# Nanobody substitutions against a YCII-related domain-containing protein

The target is a YCII-related domain-containing protein from Alphaproteobacteria.

Target sequence: MTRWAVVFEDTPGMLVHRRKFGGEHIAYLEKNSDKILVGGGLRPVPDAPFVGGLWIVEAETYDEVVQLVLEDPYFCPDHRRFKIFFWGKAIDKEVTI

Starting nanobody, numbered sequentially: QVQLQESGGGLVQPGGSLRLSCAASGRLSDYYATSWFRQAPGKEREFVAVALWISGRTFYADSVQGRFTVSRDDAKNTVYLQMNSLKPEDTAVYYCAINEAEPGRTSETYWGQGTQVTVSS

Modelled complex:
């Protein structure tokens, strides 16, 4: 099983989409929490609007990760783009976030 | 860059059907997904349906679930949107799109020019 990082980069227009689909998005993350192990929004400073997001995903293939992104209610090609990287913990220490 | 061309739009009465086609200049199987979006006047473009190439799975917006079906014909390099039981709220310009995503690169979406669907009595 391989681990992946997904980095989302949003334009300001994504804020409208986030408000519209926020509930569905949270439900989607909960439904897929066995694969999308950690998900959260990115801000440049604590009180700023969101500018993107970050997922840590466990999936067998890159294609499965793309599929998880495309199925997300937040998928919004006019306002959100993404990059996917292979990812691994540098140390073996267990963490709870 | 791949070029996409939608066709099959038109005027139809409520309860009617239309089939939209999306033809591509490049191989559709080289991309992760082919999607349909629509845009009504004064609104943002919204998701309608997607066909995922690797898994073969399809997904639909709640508003069209059970009425619309997406399919593909690899030999013709074409994706279809079958729209049944059409309602006035389905009136929009319909766009097909393909999604390109490679490891470590920013995702890209390529859009067709759109085809008008009008549902009116």
């Amino acid at each position: 099983m391989t681990r992946w990082a997904v980095v989302f980069e949003d334009t300001p227009g994504m804020l409208v989409h986030r408000r519209k689909f926020g509930g569905e998005h949270i439900a989607y993350l909960e439904k897929n929490s066995d694969k999308i192990l950690v998900g959260g929004g990115l801000r440049p400073v604590p009180d700023a609007p969101f500018v993107g997001g970050l997922w840590i995903v466990e999936a067998e293939t890159y294609d499965e990760v793309v599929q998880l992104v495309l199925e997300d209610p937040y998928f919004c090609p006019d306002h959100r783009r993404f990059k996917i990287f292979f990812w691994g913990k540098a140390i073996d220490k267990e963490v709870t976030i | 860059q791949v070029q996409l061309q939608e066709s099959g739009g038109g005027l139809v009465q409520p309860g009617g059907s239309l089939r939209l086609s999306c033809a591509a200049s490049g191989r559709l199987s080289d991309y992760y997904a082919t999607s349909w979006f629509r845009q009504a006047p004064g609104k943002e473009r919204e998701f309608v349906a997607v066909a995922l190439w690797i898994s073969g799975r399809t997904f639909y917006a709640d508003s069209v679930q059970g009425r619309f079906t997406v399919s593909r014909d690899d030999a013709k390099n074409t994706v279809y949107l079958q729209m049944n039981s059409l309602k006035p709220e389905d009136t929009a310009v319909y766009y097909c799109a393909i999604n390109e995503a490679e490891p470590g690169r920013t995702s890209e979406t390529y859009w067709g020019q759109g085809t008008q669907v009008t549902v009116s009595s």

All structures and binding outcomes here are computational predictions, and none has been measured.

## F59Y+R105L

The nanobody's Phe59, in CDR2, packed against target Glu71, while Arg105 in CDR3 only grazed target Phe82 and Lys83. This mutant weakened the modelled interaction, so the starting design remained the baseline. No reliable pose emerged to show which substitution was responsible.

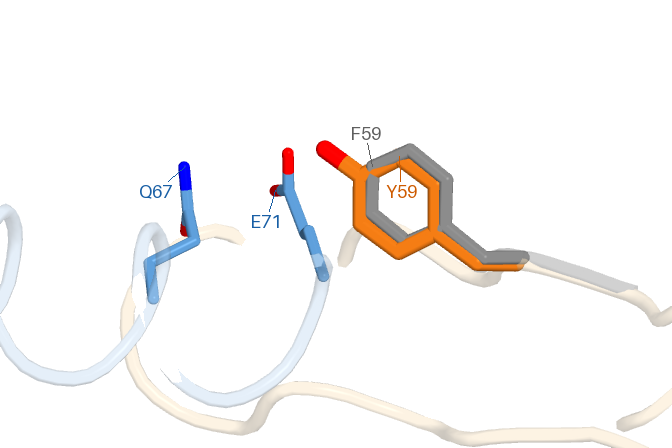
F59Y near target Gln67 and Glu71, overlaid on the earlier pose, with the old side chain gray, the new one orange and target residues blue. Each close-up shows one of several predicted models, with close polar atoms joined by dashes; only those that persist from model to model count as bonds in the text.

## S55H+R105E

Ser55 in CDR2 hydrogen-bonded to target Gln67, and Arg105 lay at the edge of the interface. The modelled interaction grew stronger, making this the baseline. Both new side chains made only glancing contact, and the nanobody's Ala101 left target Val66. Glutamate may suit the nearby target Lys83 better than arginine, but the contacts offered no clear explanation.

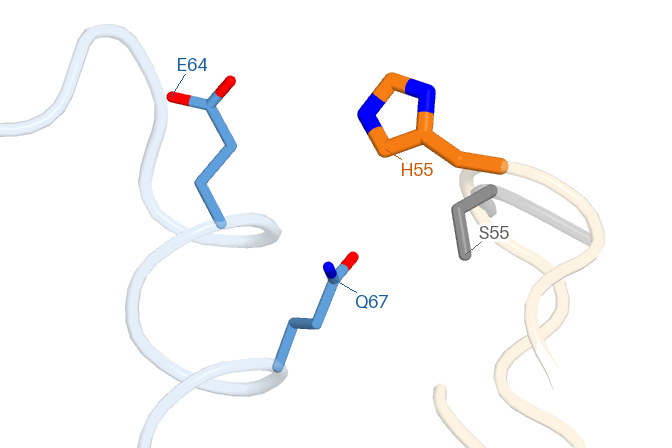
S55H with target Glu64 and Gln67.

## Y32K

Tyr32 in CDR1 rested on target Tyr62, Asp63 and Val66. Lysine strengthened the modelled interaction and was carried forward. It kept the Tyr62 contact and formed a salt bridge with Asp63, while the nanobody's Arg57 gained packing on target Glu71. Complementing this acidic helix probably outweighed losing the ring.

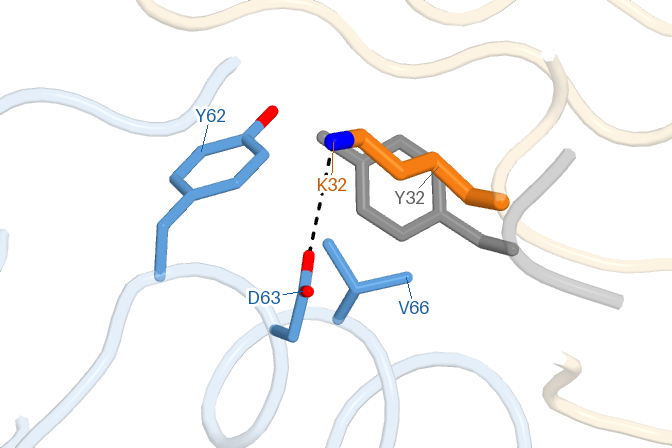
Y32K with target Tyr62, Asp63 and Val66.

## H55N+S107P

His55 had no consistent partner, whereas Ser107 in CDR3 packed on target Phe82 and hydrogen-bonded to its backbone through both main chain and side chain. The modelled interaction became much weaker, with no dependable pose. Proline lacks both an amide hydrogen and a hydroxyl, making it the likelier cause.

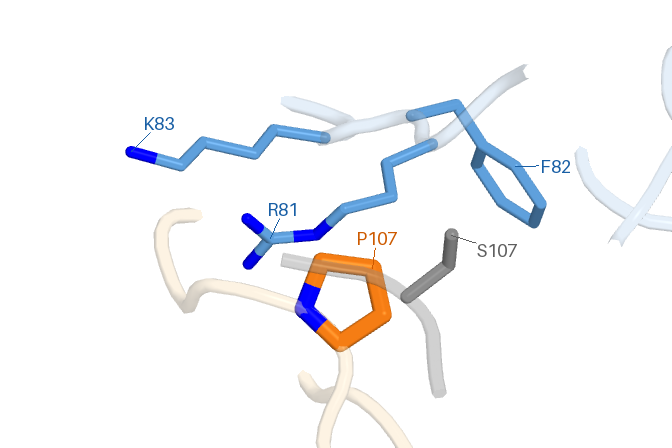
S107P with target Arg81, Phe82 and Lys83.

## E102K+S107G

Glu102 in CDR3 bonded through its backbone to target Tyr62, and Ser107 held target Phe82. Changing both greatly weakened the modelled interaction. The main-chain bonds survived, but Gly107 lost serine's side-chain bond and packing. That loss plausibly mattered, though the charge reversal at 102 could also have contributed.

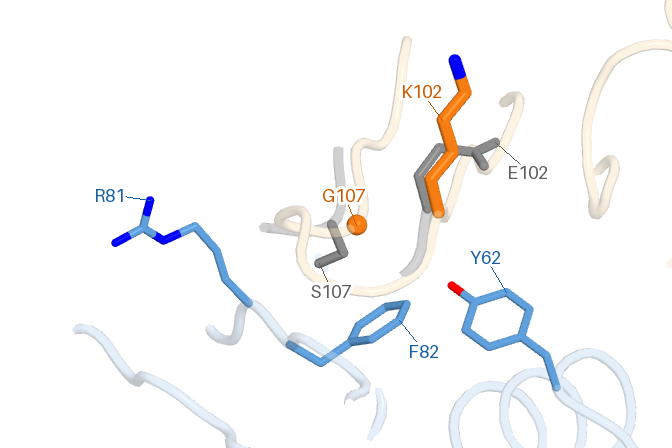
S107G and E102K with target Tyr62, Arg81 and Phe82.

## E102G

Here Glu102, with its backbone bond to target Tyr62, was replaced alone. The modelled interaction weakened. Glycine kept that bond, while the nanobody's Arg57 lost packing on target Glu71 and its Leu52 regained a contact with target Leu70. Glutamate may help through loop shape or overall charge.

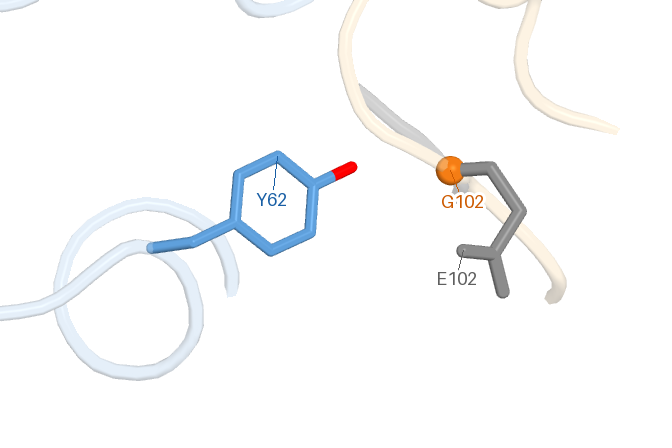
E102G with target Tyr62.

## I54N+P103Y

Ile54 in CDR2 packed on target Asp63, and Pro103 in CDR3 on target Tyr62. A much weaker modelled interaction resulted. Yet Asn54 added a hydrogen bond to Asp63, and Tyr103 reached target Trp4 and Phe86 as well as Tyr62. Losing proline's constraint on the loop may have cost more than these contacts returned.

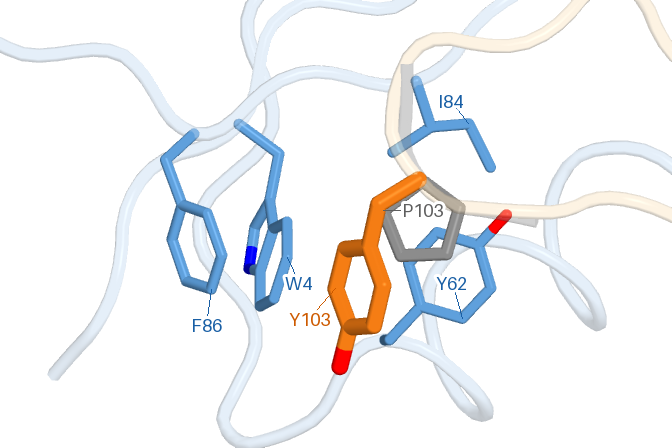
P103Y with target Trp4, Tyr62, Ile84 and Phe86.

## E105W+T106I

In CDR3, Glu105 brushed target Phe82 and Lys83, and Thr106 lay against target Arg81 and Lys83. The modelled interaction weakened sharply, and the nanobody could not be placed with confidence. Two larger hydrophobic residues may be a poor match for this basic strand, although their effects were not separated.

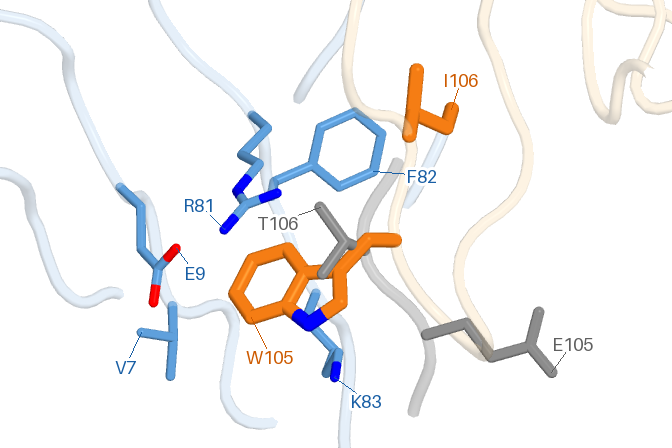
E105W and T106I with target Val7, Glu9, Arg81, Phe82 and Lys83.

## P103F

This mutant changed only Pro103, which sat on target Tyr62. It left the modelled interaction far weaker. Phenylalanine touched target Trp4, Tyr62, Phe85 and Phe86 and made a backbone bond to Tyr62, while the nanobody's Arg57 lost packing on target Glu71. As with tyrosine, the extra aromatic contact apparently could not replace proline's shaping of the loop.

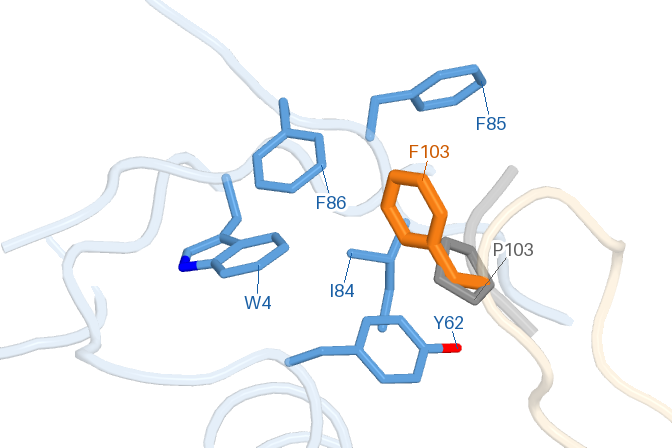
P103F with target Trp4, Tyr62, Ile84, Phe85 and Phe86.

## F59L+A101G

Phe59 lay on target Glu71, and Ala101 in CDR3 packed on target Phe82 while bonding through its backbone to target Tyr62. With both trimmed, the modelled interaction was weaker. Leu59 still reached Glu71, but Gly101 lost Phe82, and the nanobody's Arg57 stopped packing on target Gln67 and Glu71. Small gains elsewhere apparently did not compensate.

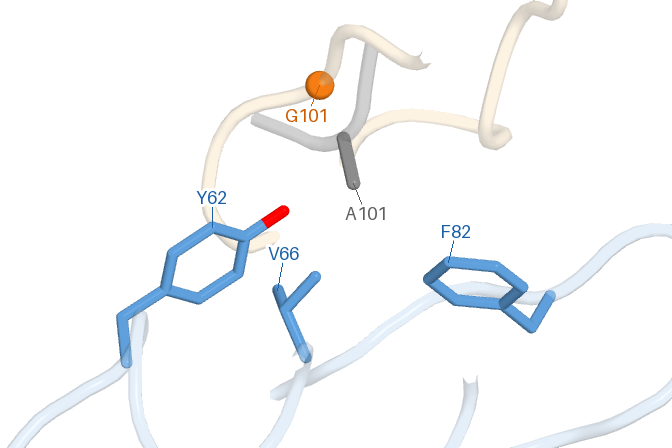
A101G with target Tyr62, Val66 and Phe82.

## R57D+E102P

Arg57 in CDR2 packed on target Gln67 and Glu71 and formed a salt bridge with the latter, while Glu102 made its backbone bond to target Tyr62. The modelled interaction got much weaker. Pro102 preserved its bond, but Asp57 managed only a hydrogen bond to Gln67. Putting an acid near Glu71 was probably costly, though proline may share the blame.

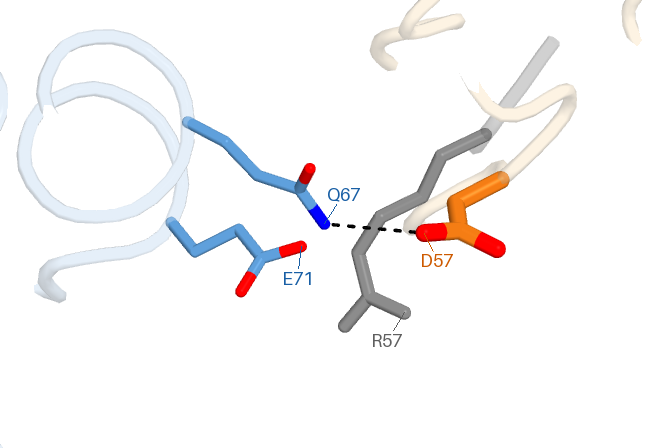
R57D with target Gln67 and Glu71.

## E105K+S107T

Glu105 was again peripheral, and Ser107 was closely engaged with target Phe82. This pair weakened the modelled interaction severely and gave no trustworthy pose. Threonine retains a hydroxyl, but its extra methyl might not fit so near the target strand.

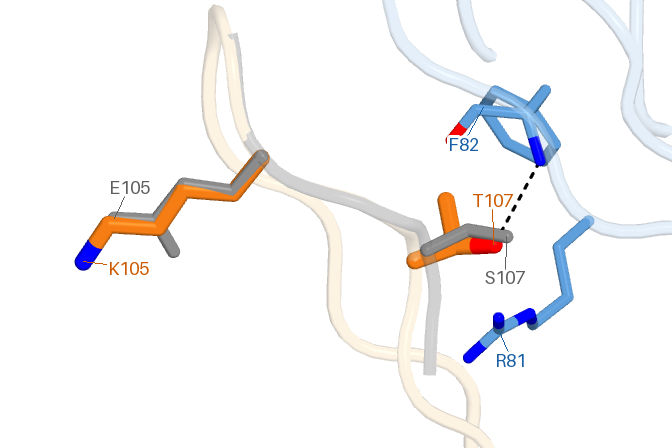
S107T and E105K with target Arg81 and Phe82.

## N99L+E105K

Asn99 in CDR3 skimmed target Leu70 and Phe75, much as Glu105 skimmed target Phe82 and Lys83. The modelled interaction was essentially unchanged, and the baseline stayed. Leu99 packed on Leu70 and Phe82, while Lys105 remained marginal. Unless the two effects cancelled, lysine was tolerated, which points to Thr107 as the previous mutant's problem.

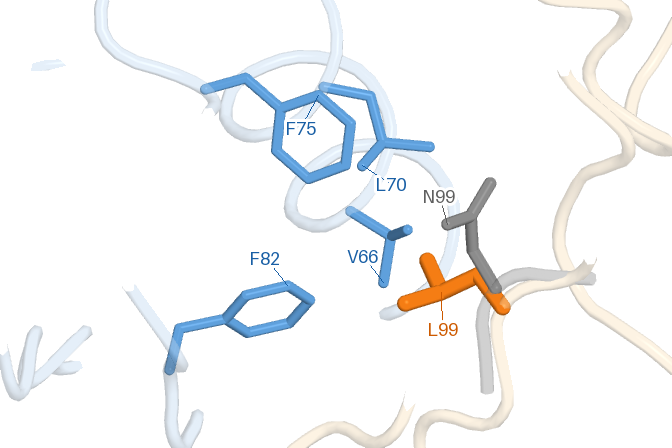
N99L with target Val66, Leu70, Phe75 and Phe82.

## A33Y+L52Y

Ala33 in CDR1 scarcely reached target Leu70, and Leu52 in CDR2 packed on target Gln67. The two tyrosines made the modelled interaction stronger and joined the baseline. Tyr33 covered target Val66 and Leu70 and hydrogen-bonded to Asp63; Tyr52 packed on Gln67 and Glu71 and hydrogen-bonded to Glu71. The nanobody's Lys32 and Ile54 lost some packing. Rings tipped with hydroxyls seem suited to this partly hydrophobic, partly acidic helix, though neither was tested alone.

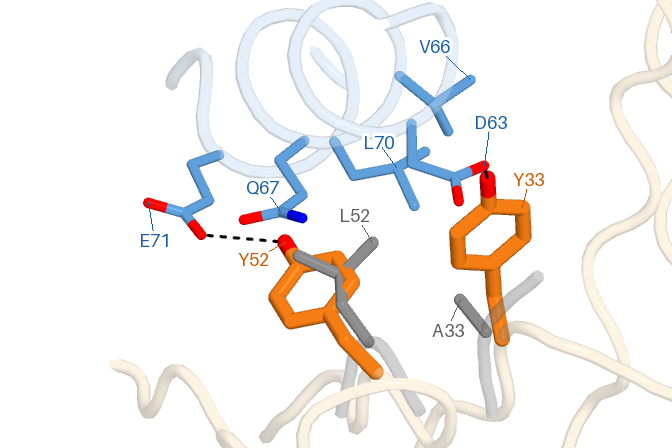
L52Y and A33Y with target Asp63, Val66, Gln67, Leu70 and Glu71.

## Y33G+E105R

Tyr33 now spanned target Asp63, Val66 and Leu70, while Glu105 still made little contact. The modelled interaction turned far weaker, leaving no convincing pose. Because the starting design had accommodated Arg105, suspicion falls more on glycine, which would remove the ring and could loosen CDR1.

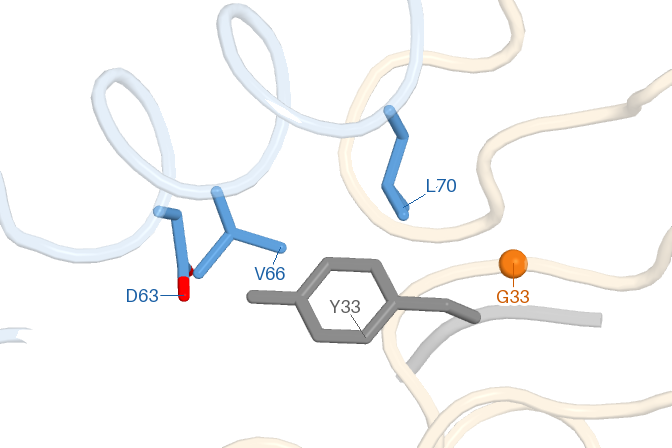
Y33G with target Asp63, Val66 and Leu70.

## G104R

Gly104 in CDR3 made a main-chain hydrogen bond with the backbone of target Ile84. Arginine alone weakened the modelled interaction drastically, and no credible pose remained. This close approach probably needs glycine's small size or its access to unusual backbone angles.

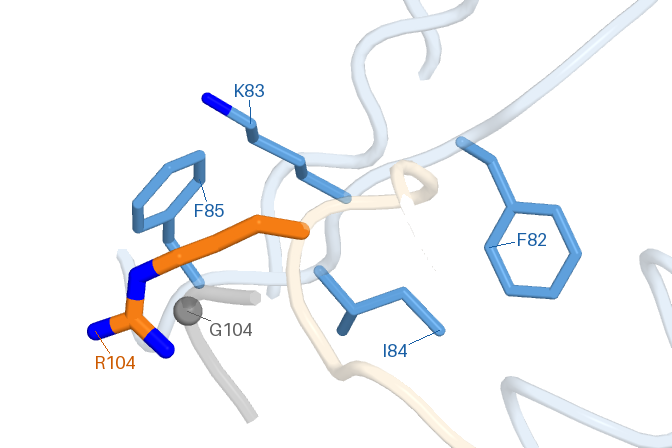
G104R near target Phe82, Lys83, Ile84 and Phe85, overlaid on the earlier pose.

## What this target wants from a binder

The best design carried Y32K+A33Y+L52Y+S55H+R105E. Its interface was confidently predicted, and its modelled interaction was far stronger than the starting nanobody's.

Final sequence: QVQLQESGGGLVQPGGSLRLSCAASGRLSDYKYTSWFRQAPGKEREFVAVAYWIHGRTFYADSVQGRFTVSRDDAKNTVYLQMNSLKPEDTAVYYCAINEAEPGETSETYWGQGTQVTVSS

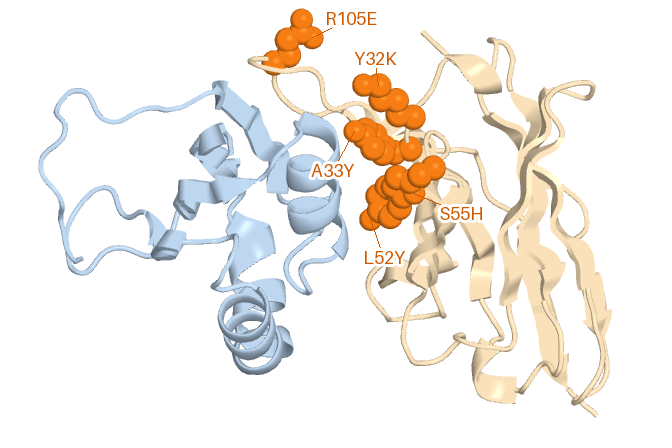
The final complex, with the target pale blue, the nanobody pale orange and the side chains that differ from the start as orange spheres.

Along the target helix, the predictions favored positive charges facing its acids, with Lys32 at Asp63 and Arg57 at Glu71. They also favored Tyr33 and Tyr52, which combined packing with hydrogen bonds to those same acids. Phe59 packed on target Glu71, and His55 bonded to target Gln67 in the final model.

Along the target strand, they favored leaving the CDR3 backbone pairing intact: Gly104 against Ile84 and the small, hydroxyl-bearing Ser107 against Phe82, preceded by Ala101, Glu102 and Pro103 at Tyr62. Unvaried contacts completed the interface, including salt bridges from the nanobody's Arg45 and Glu108 to target Asp78 and Arg81, and packing of its Phe37 and Trp111 on target Pro77.

The predictions argued against aromatics at nanobody position 103, bulk at 104 and glycine at 102. Less directly, they disfavored replacing Ser107, an acid at 57 and glycine at 33. Extra contacts did not by themselves bring stronger predicted binding.